Mutating a nanobody against a DUF4440 protein

The starting design is a 114-residue nanobody, seated against loops and strands of a DUF4440 domain-containing protein from Paracoccaceae. All structures and changes in binding described here come from prediction, not experiment.

Target sequence: MTPEDLPKLYASAFGKGDAETVGTWLAPDADVVTLTGGLAEGAEEARSLMRSEFAGIFAGAKLVSGKGRLRPLGPGATILTQRYVVAGARDETGAELPRIGCQLTAMLVATREGWRVVNWALVAV

Starting nanobody: QVQLVETGGGLVQPGGSLRLSCTASGFTFRFRIMTWYRQAPGKQRELVAVITPSGGDTNYTDSVRGRFTISRDNTKNMVYLQMNSLKPEDTAVYYCNVIFGGSWGQGTQVTVSS

Backbone model:
């Protein structure tokens, strides 16, 4: 996973409900905010939270990619901002929600083991 | 804990208008998707309207589109539902909620009758 590829890889994983692949991108101490307002501190909490959301609100949902941007902070750190539209999400009663515009903001750092996300925020806009 | 207080319901004639208000607390309101639901006697609770945190995107169930407007004031932690051209079919208890909120308020009764 690289910062340039992350937007496409996330849209693919989202459409498959693949929380485990998304979880492999997270640093062990990553901070995560999900679209539902769920908060996770650390990769284990984040995997659990994302797994439950893919089984619920996002089951059968997809991301439609919009504008994306990388802001380098140095040779080994960058901020990704990526616009998406969520189509096919469902509320807690199972009713289909309208399309939801959102933005992913992620902070990535290069490590000896590759790029890792240290902060992930997916927020409705 | 999430708390939601709905107000503004009442008895109104067909064709009339009402404005519902919802005061929300117990979460970071400005970052959350807010909703209005309604429950008519003998029916399941149904989604009426949804609004994004910025207020820039809204959507509605088909039966109210063009008649109802959802809005929010992030400085006051309030959500509103402006209901125009009311019909007897709009008679229900109306509830606001945060998306995936764990609890419901008491709701506010709207009755559209001659």
């Amino acid at each position: 996973m690289t910062p340039e590829d992350l937007p496409k890889l996330y849209a693919s994983a989202f459409g498959k409900g693949d929380a485990e692949t998304v979880g492999t991108w997270l640093a062990p101490d990553a901070d995560v905010v999900t679209l539902t307002g769920g908060l996770a501190e650390g990769a284990e909490e984040a995997r659990s939270l994302m797994r439950s959301e893919f089984a619920g609100i996002f089951a059968g949902a997809k991301l439609v990619s919009g504008k994306g941007r990388l802001r380098p902070l140095g040779p080994g750190a960058t901020i990704l901002t990526q616009r998406y539209v969520v189509a096919g999400a469902r509320d807690e009663t199972g009713a289909e929600l309208p399309r939801i515009g959102c933005q992913l903001t992620a902070m990535l750092v290069a490590t000896r083991e590759g790029w890792r996300v240290v902060n992930w925020a997916l927020v409705a806009v | 804990q999430v708390q939601l207080v709905e107000t503004g319901g009442g008895l109104v004639q067909p064709g009339g208008s009402l404005r519902l208000s919802c005061t929300a607390s117990g979460f970071t309101f400005r970052f959350r998707i807010m909703t209005w639901y309604r429950q008519a006697p003998g029916k399941q609770r149904e989604l009426v309207a949804v609004i994004t945190p910025s207020g820039g995107d809204t959507n509605y169930t088909d039966s109210v589109r063009g008649r109802f407007t959802i809005s929010r004031d992030n400085t006051k932690n309030m959500v509103y539902l402006q209901m125009n051209s009311l019909k007897p079919e709009d008679t229900a208890v109306y509830y606001c909620n945060v998306i995936f909120g764990g609890s419901w308020g008491q709701g506010t009764q709207v009755t559209v009758s001659s």

Numbering runs sequentially along each chain, with no antibody scheme. In the nanobody's CDR1, Arg32 and Ile33 meet the target around its Thr36 and Ala124. CDR2 lies along target Pro98, Ala124 and Val125. In CDR3, Ile99 touches target Leu97, and Phe100 rests among target Thr36, Ile57 and Asp91. Framework Tyr37 hydrogen-bonds to that same aspartate.

Each variant is built on the best design so far, called the reference, and compared with it. Mutations are always in the nanobody.

What does Arg32Ile + Phe100Met do? Arg32 hydrogen-bonds to the backbone of target Thr36 and touches Gly37 beside it, while Phe100 contacts target Thr36, Ile57 and Asp91.

Result: The pair is predicted to weaken binding, and no reliable pose emerges. Losing either a hydrogen-bond donor or an aromatic ring could be responsible.

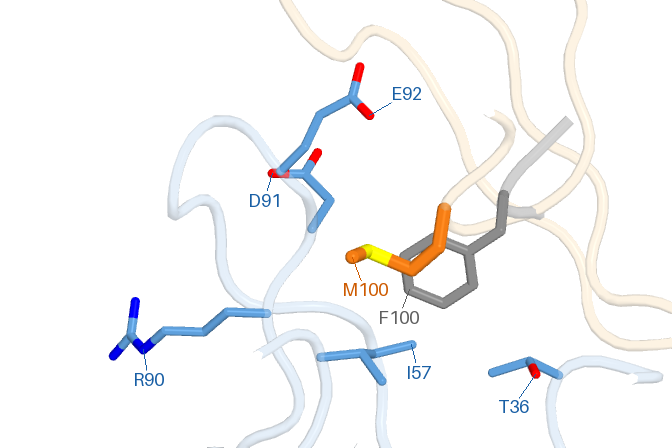
Phe100Met near target Thr36, Ile57 and Asp91, with the old side chain gray, the new one orange and target residues blue. These views use one predicted model apiece and draw its polar contacts as dashes; the text follows the consensus of the predictions, so the two can differ.

What about Arg32Thr + Thr52Ala? Arg32 bonds to the backbone of target Thr36, and Thr52 to that of target Val125.

Result: This variant is inferior by the score and cannot be placed with confidence. Threonine lacks arginine's reach and alanine has no hydroxyl, so both bonds may be lost.

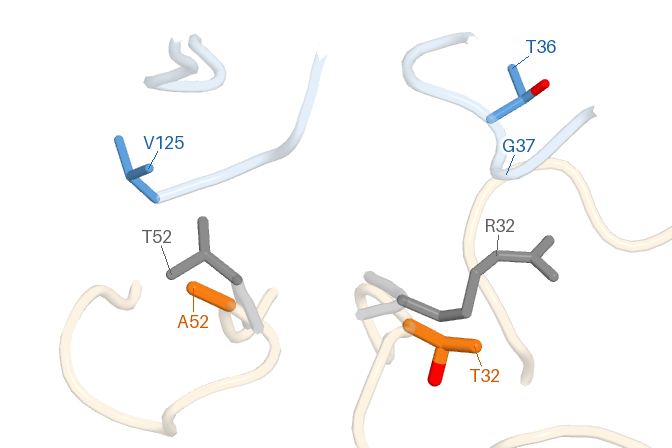
Arg32Thr + Thr52Ala with target Thr36, Gly37 and Val125.

How does Thr52Tyr + Ser54Gln fare? Both old residues face target Val125, Thr52 closely and Ser54 only glancingly.

Result: Predicted binding weakens, with no dependable pose. The larger side chains may crowd the end of the target chain.

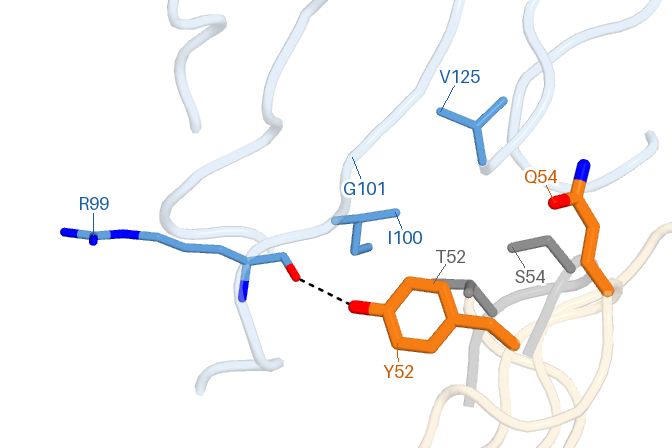
Thr52Tyr + Ser54Gln with target Arg99, Ile100 and Val125.

What happens with Ile33Val + Phe100Trp? Ile33 lies against target Ile100 and Ala124, and Phe100 against target Thr36, Ile57 and Asp91.

Result: The variant is predicted to strengthen binding and becomes the reference. Trp100 keeps the old contacts, adds target Leu35, Phe58 and Leu97, and hydrogen-bonds to the backbone of target Arg90. Val33 only brushes target Ala124, and Arg32 leaves target Gly37. The indole, a larger ring with an NH donor, is the likelier source of the gain, though it is not tested alone.

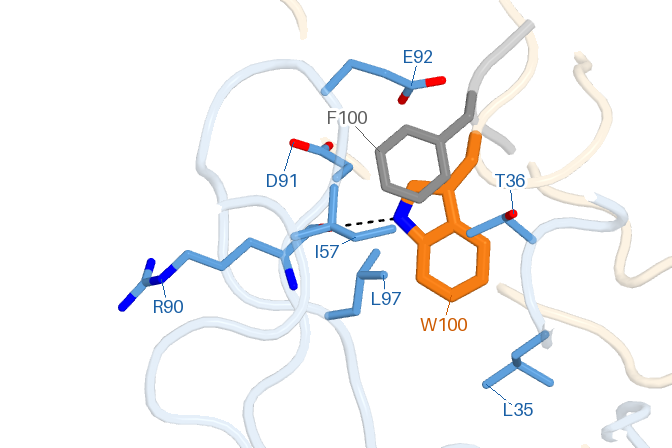
Phe100Trp among target Leu35, Thr36, Ile57, Arg90 and Leu97.

Where does Pro53Met + Trp100His lead? Pro53 touches target Ala124, and Trp100 occupies the largely hydrophobic site around target Leu35, Ile57 and Phe58.

Result: Binding is predicted to weaken sharply, and the pose is uncertain. Histidine is probably too small and polar for this site, although losing the rigid proline may contribute.

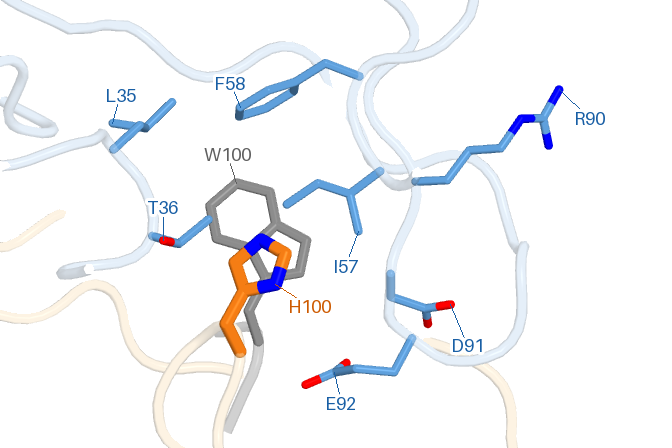
Trp100His laid onto the earlier design's pose, near target Leu35, Ile57, Phe58 and Arg90.

What is the effect of Arg32Gln + Val50Ile? Arg32 bonds to the backbone of target Thr36, and Val50 rests on target Pro98.

Result: By the score, it is inferior. Gln32 merely grazes target Thr36 and Gly37, while Ile50 keeps its proline contact. The nanobody's Trp104 gains a hydrogen bond to target Glu92, but Asn59 leaves target Pro98 and Trp100 loses target Arg90 and Asp91. Changes this distant suggest that the whole nanobody shifts.

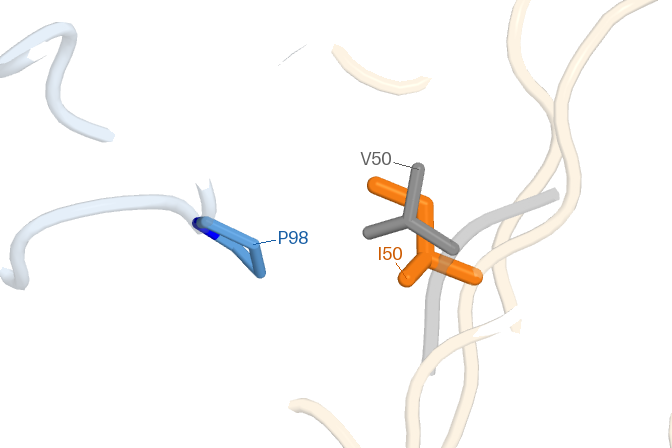
Val50Ile beside target Pro98.

What comes of Trp100Phe + Gly101Phe? Trp100 sits in its hydrophobic site, bonded to target Arg90, and Gly101 lightly touches target Glu92.

Result: A large loss of binding is predicted, with no trustworthy pose. Phenylalanine at 100 gives up the indole's hydrogen bond, but the starting design holds a pose with it, so bulk at 101 plausibly adds to the damage.

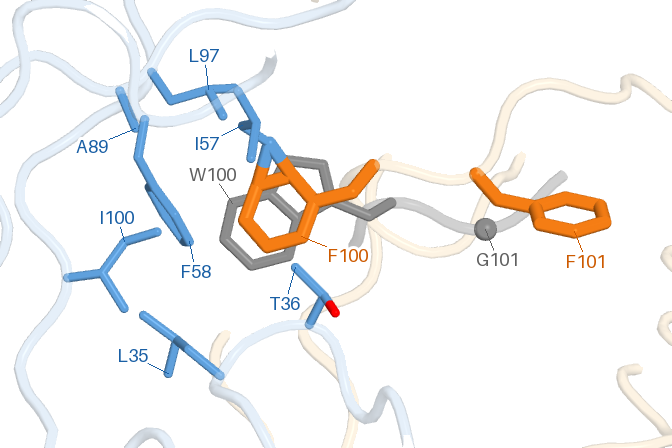
Trp100Phe + Gly101Phe with target Leu35, Ile57, Phe58 and Leu97.

How about Ser54Gly + Ile99Pro? Ser54 skims target Val125, and Ile99 leans on target Leu97.

Result: This variant is far inferior by the score, and its placement is unresolved. Proline removes a backbone NH and restricts the chain right before Trp100, which may distort CDR3.

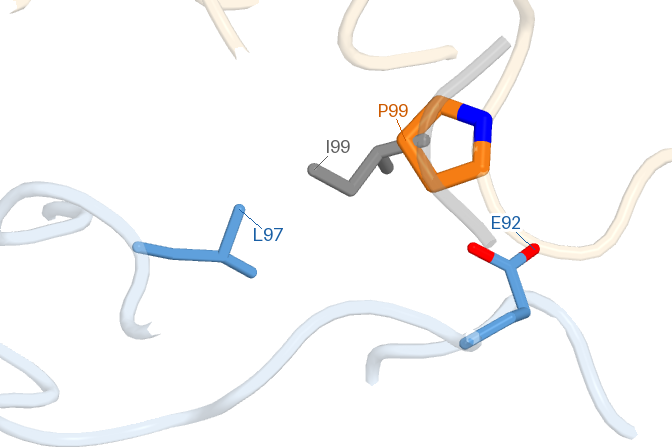
Ile99Pro laid onto the earlier design's pose, near target Glu92 and Leu97.

What does Thr52Asn + Asn59Pro bring? Thr52 touches target Val125 and bonds to its backbone, while Asn59 meets target Pro98.

Result: Predicted binding strengthens greatly, making this the reference. Asn52 retains the hydrogen bond, Pro59 sits against target Pro98, and the backbone of the nanobody's Gly102 now bonds to target Glu92. Proline may offer a firmer, less polar partner for the target's ring, but such modest contact changes do not fully explain the gain.

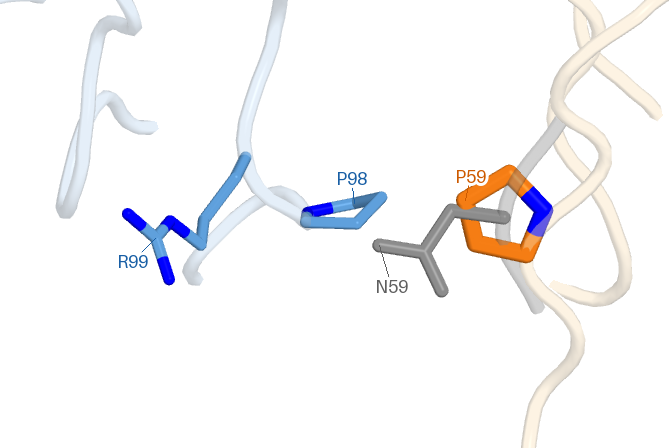
Asn59Pro with target Pro98 and Arg99.

What follows from Phe31Met + Ile99Val? Phe31 has marginal contact with target Ala124, and Ile99 lies against target Leu97.

Result: The mutations are predicted to weaken binding. Yet Met31 reaches target Val123, Val99 still meets target Leu97, and Trp100 adds contacts with target Ala89 and Glu92. The contacts do not account for the loss.

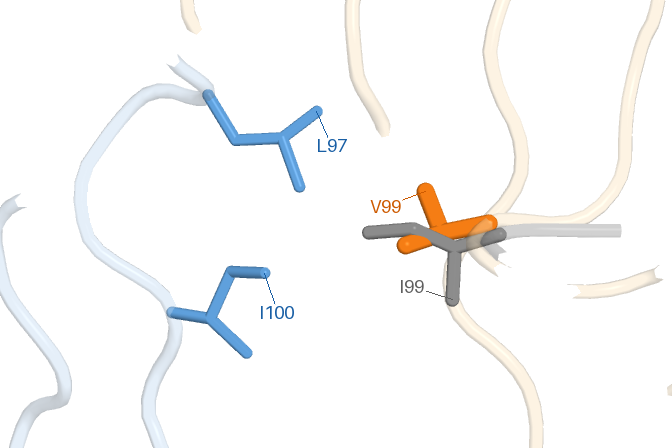
Ile99Val with target Leu97 and Ile100.

How does Val33Phe + Gly101Ala compare? Val33 brushes target Ile100 and Ala124, and the backbone of Gly101 now hydrogen-bonds to target Glu92.

Result: It is much inferior by the score, with no convincing pose. The ring may not fit at 33, or CDR3 may need a backbone shape at 101 that favors glycine.

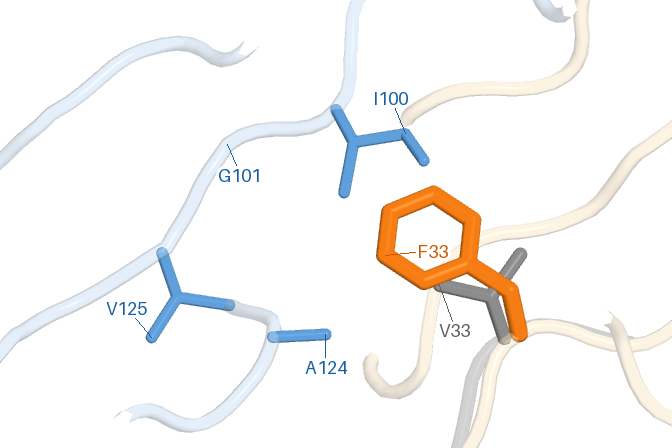
Val33Phe with target Ile100, Ala124 and Val125.

What about Val50Ile + Asn52Val? Val50 contacts target Pro98, and Asn52 bonds to the backbone of target Val125.

Result: Weaker binding is predicted. Ile50 stays on target Pro98, but Val52 hardly reaches target Val125, and the nanobody's Pro53 loses touch with it. Valine's side chain cannot hydrogen-bond, which probably loosens this end of CDR2.

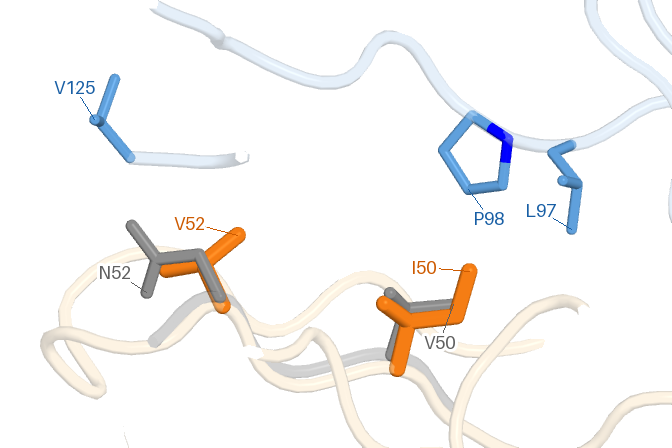
Val50Ile + Asn52Val with target Leu97, Pro98 and Val125.

What happens with Arg32Asn + Gly101Ala? Arg32 hydrogen-bonds to target Thr36, and Gly101 to target Glu92.

Result: The variant is predicted to weaken binding severely. Neither new residue keeps a steady contact, Trp100 loses target Arg90 and Asp91, and Gly102 loses target Glu92. A new salt bridge from framework Arg45 to that glutamate evidently does not compensate. Both Gly101Ala variants fall steeply, which casts suspicion on the added methyl without isolating it.

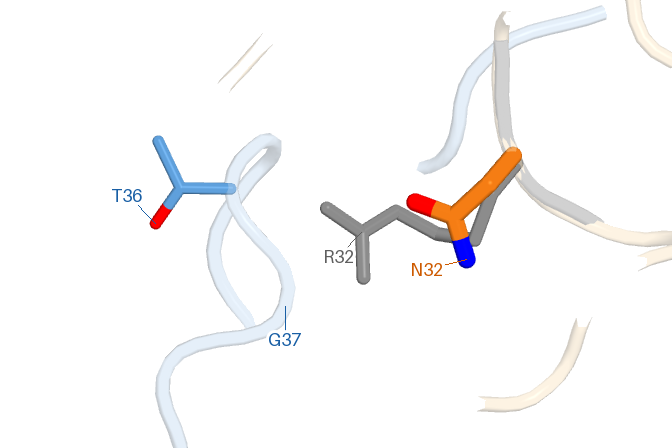
Arg32Asn with target Thr36 and Gly37.

Where does Asn52Phe + Gly102Tyr land? Asn52 bonds to the backbone of target Val125, and the backbone of Gly102 to target Glu92.

Result: It is far inferior by the score and yields no reliable pose. As with tyrosine earlier, a ring at 52 may be too bulky, though Tyr102 could also disturb CDR3.

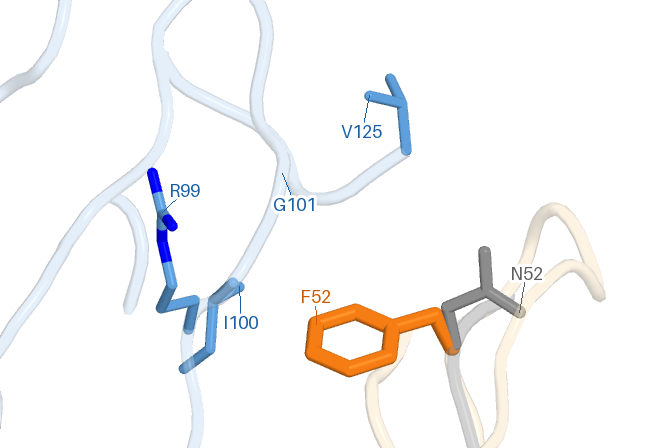
Asn52Phe laid onto the earlier design's pose, near target Arg99, Ile100 and Val125.

What does Asp57Tyr + Gly102Thr do? The nanobody's Asp57 has no lasting contact with the target, and Gly102 bonds to target Glu92.

Result: This pair is predicted to strengthen binding and is carried forward as the reference. Tyr57 hydrogen-bonds to the backbone of target Arg99, and the nanobody's Ile99 gains target Ile100. Thr102 makes no steady contact, Gly101 also lets go of target Glu92, and Trp100 leaves target Asp91. Tyrosine's longer reach may outweigh these losses.

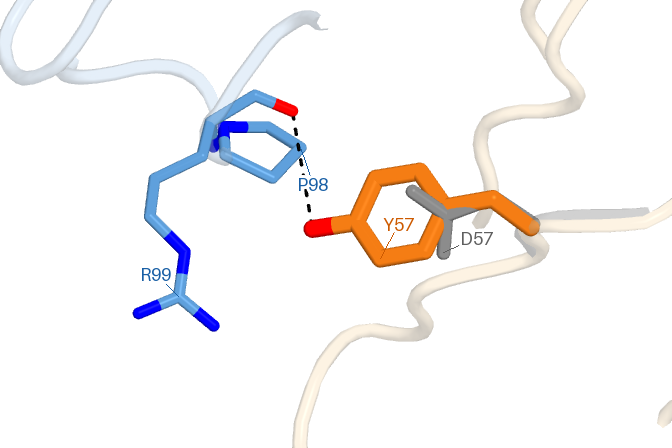
Asp57Tyr with target Pro98 and Arg99.

How does Val50Ile + Pro53Leu fare? Val50 rests on target Pro98, and Pro53 on target Ala124 and Val125.

Result: Predicted binding is about unchanged, so the reference stays. Ile50 adds target Ile100, Leu53 keeps only target Val125, and Val33 settles against target Ala124 and Val125. Meanwhile Arg32 loses its hydrogen bond and Ile99 leaves target Leu97. The gains and losses appear to cancel.

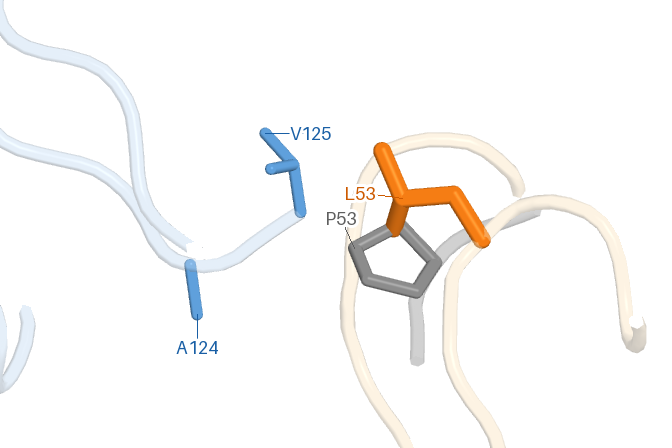
Pro53Leu with target Ala124 and Val125.

What comes of Phe31Glu + Pro53Val? Phe31 grazes target Val123 and Ala124, while Pro53 contacts target Ala124 and Val125.

Result: The variant is roughly level by the score and is not adopted. Glu31 stays peripheral. Val53 touches target Val125 and forms a backbone-to-backbone hydrogen bond with it, plausibly using the NH that proline lacks. Val33 again gains contacts, but Arg32 loses its bond and Trp100 loses target Ile100, suggesting another even trade.

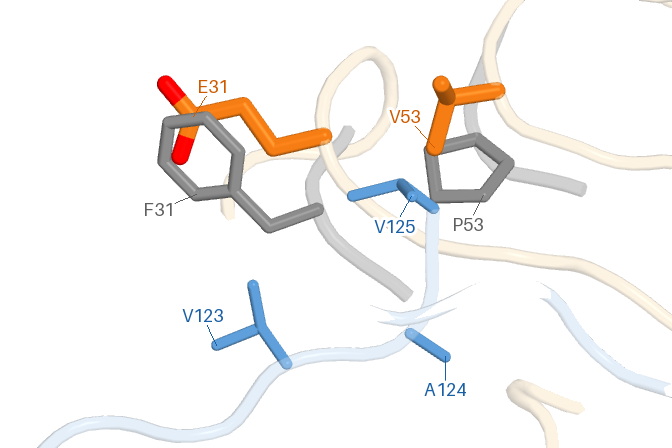
Phe31Glu + Pro53Val with target Val123, Ala124 and Val125.

The best design overall carries Ile33Val + Thr52Asn + Asp57Tyr + Asn59Pro + Phe100Trp + Gly102Thr. It is far superior to the start by the score, and its predicted interface is confident.

Final nanobody: QVQLVETGGGLVQPGGSLRLSCTASGFTFRFRVMTWYRQAPGKQRELVAVINPSGGYTPYTDSVRGRFTISRDNTKNMVYLQMNSLKPEDTAVYYCNVIWGTSWGQGTQVTVSS

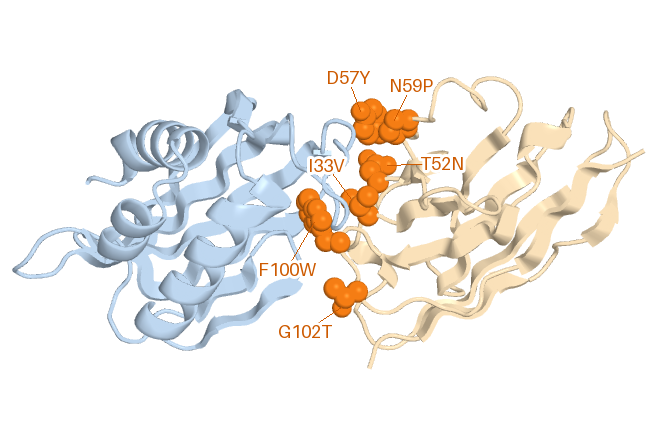
The final complex, with the target pale blue, the nanobody pale orange and side chains that differ from the start as orange spheres.

For this target, the predictions favor a hydrophobic anchor in CDR3. Trp100 contacts target Leu35, Thr36, Ile57, Phe58, Leu97 and Ile100 and bonds to the backbone of target Arg90, while the nanobody's Ile99 covers target Leu97 and Ile100. In CDR2, they favor compact nonpolar residues: Val50 and Pro59 against target Pro98, and Pro53 against target Ala124 and Val125, with leucine or valine apparently tolerated at 53.

Around this core, they favor long polar side chains that reach the target's backbone, Arg32 to target Thr36 and Tyr57 to target Arg99. From the framework, Tyr37 bonds to target Asp91 and Arg45 forms a salt bridge with target Glu92. Position 52 does best with a small polar residue, although Asn52 is not among the final model's main contacts.

The predictions argue against replacing Trp100 or Gly101, shortening Arg32, putting proline or valine at 99, and placing aromatic rings at 33 or 52. Because every variant changes two residues, these preferences for single positions remain inferences.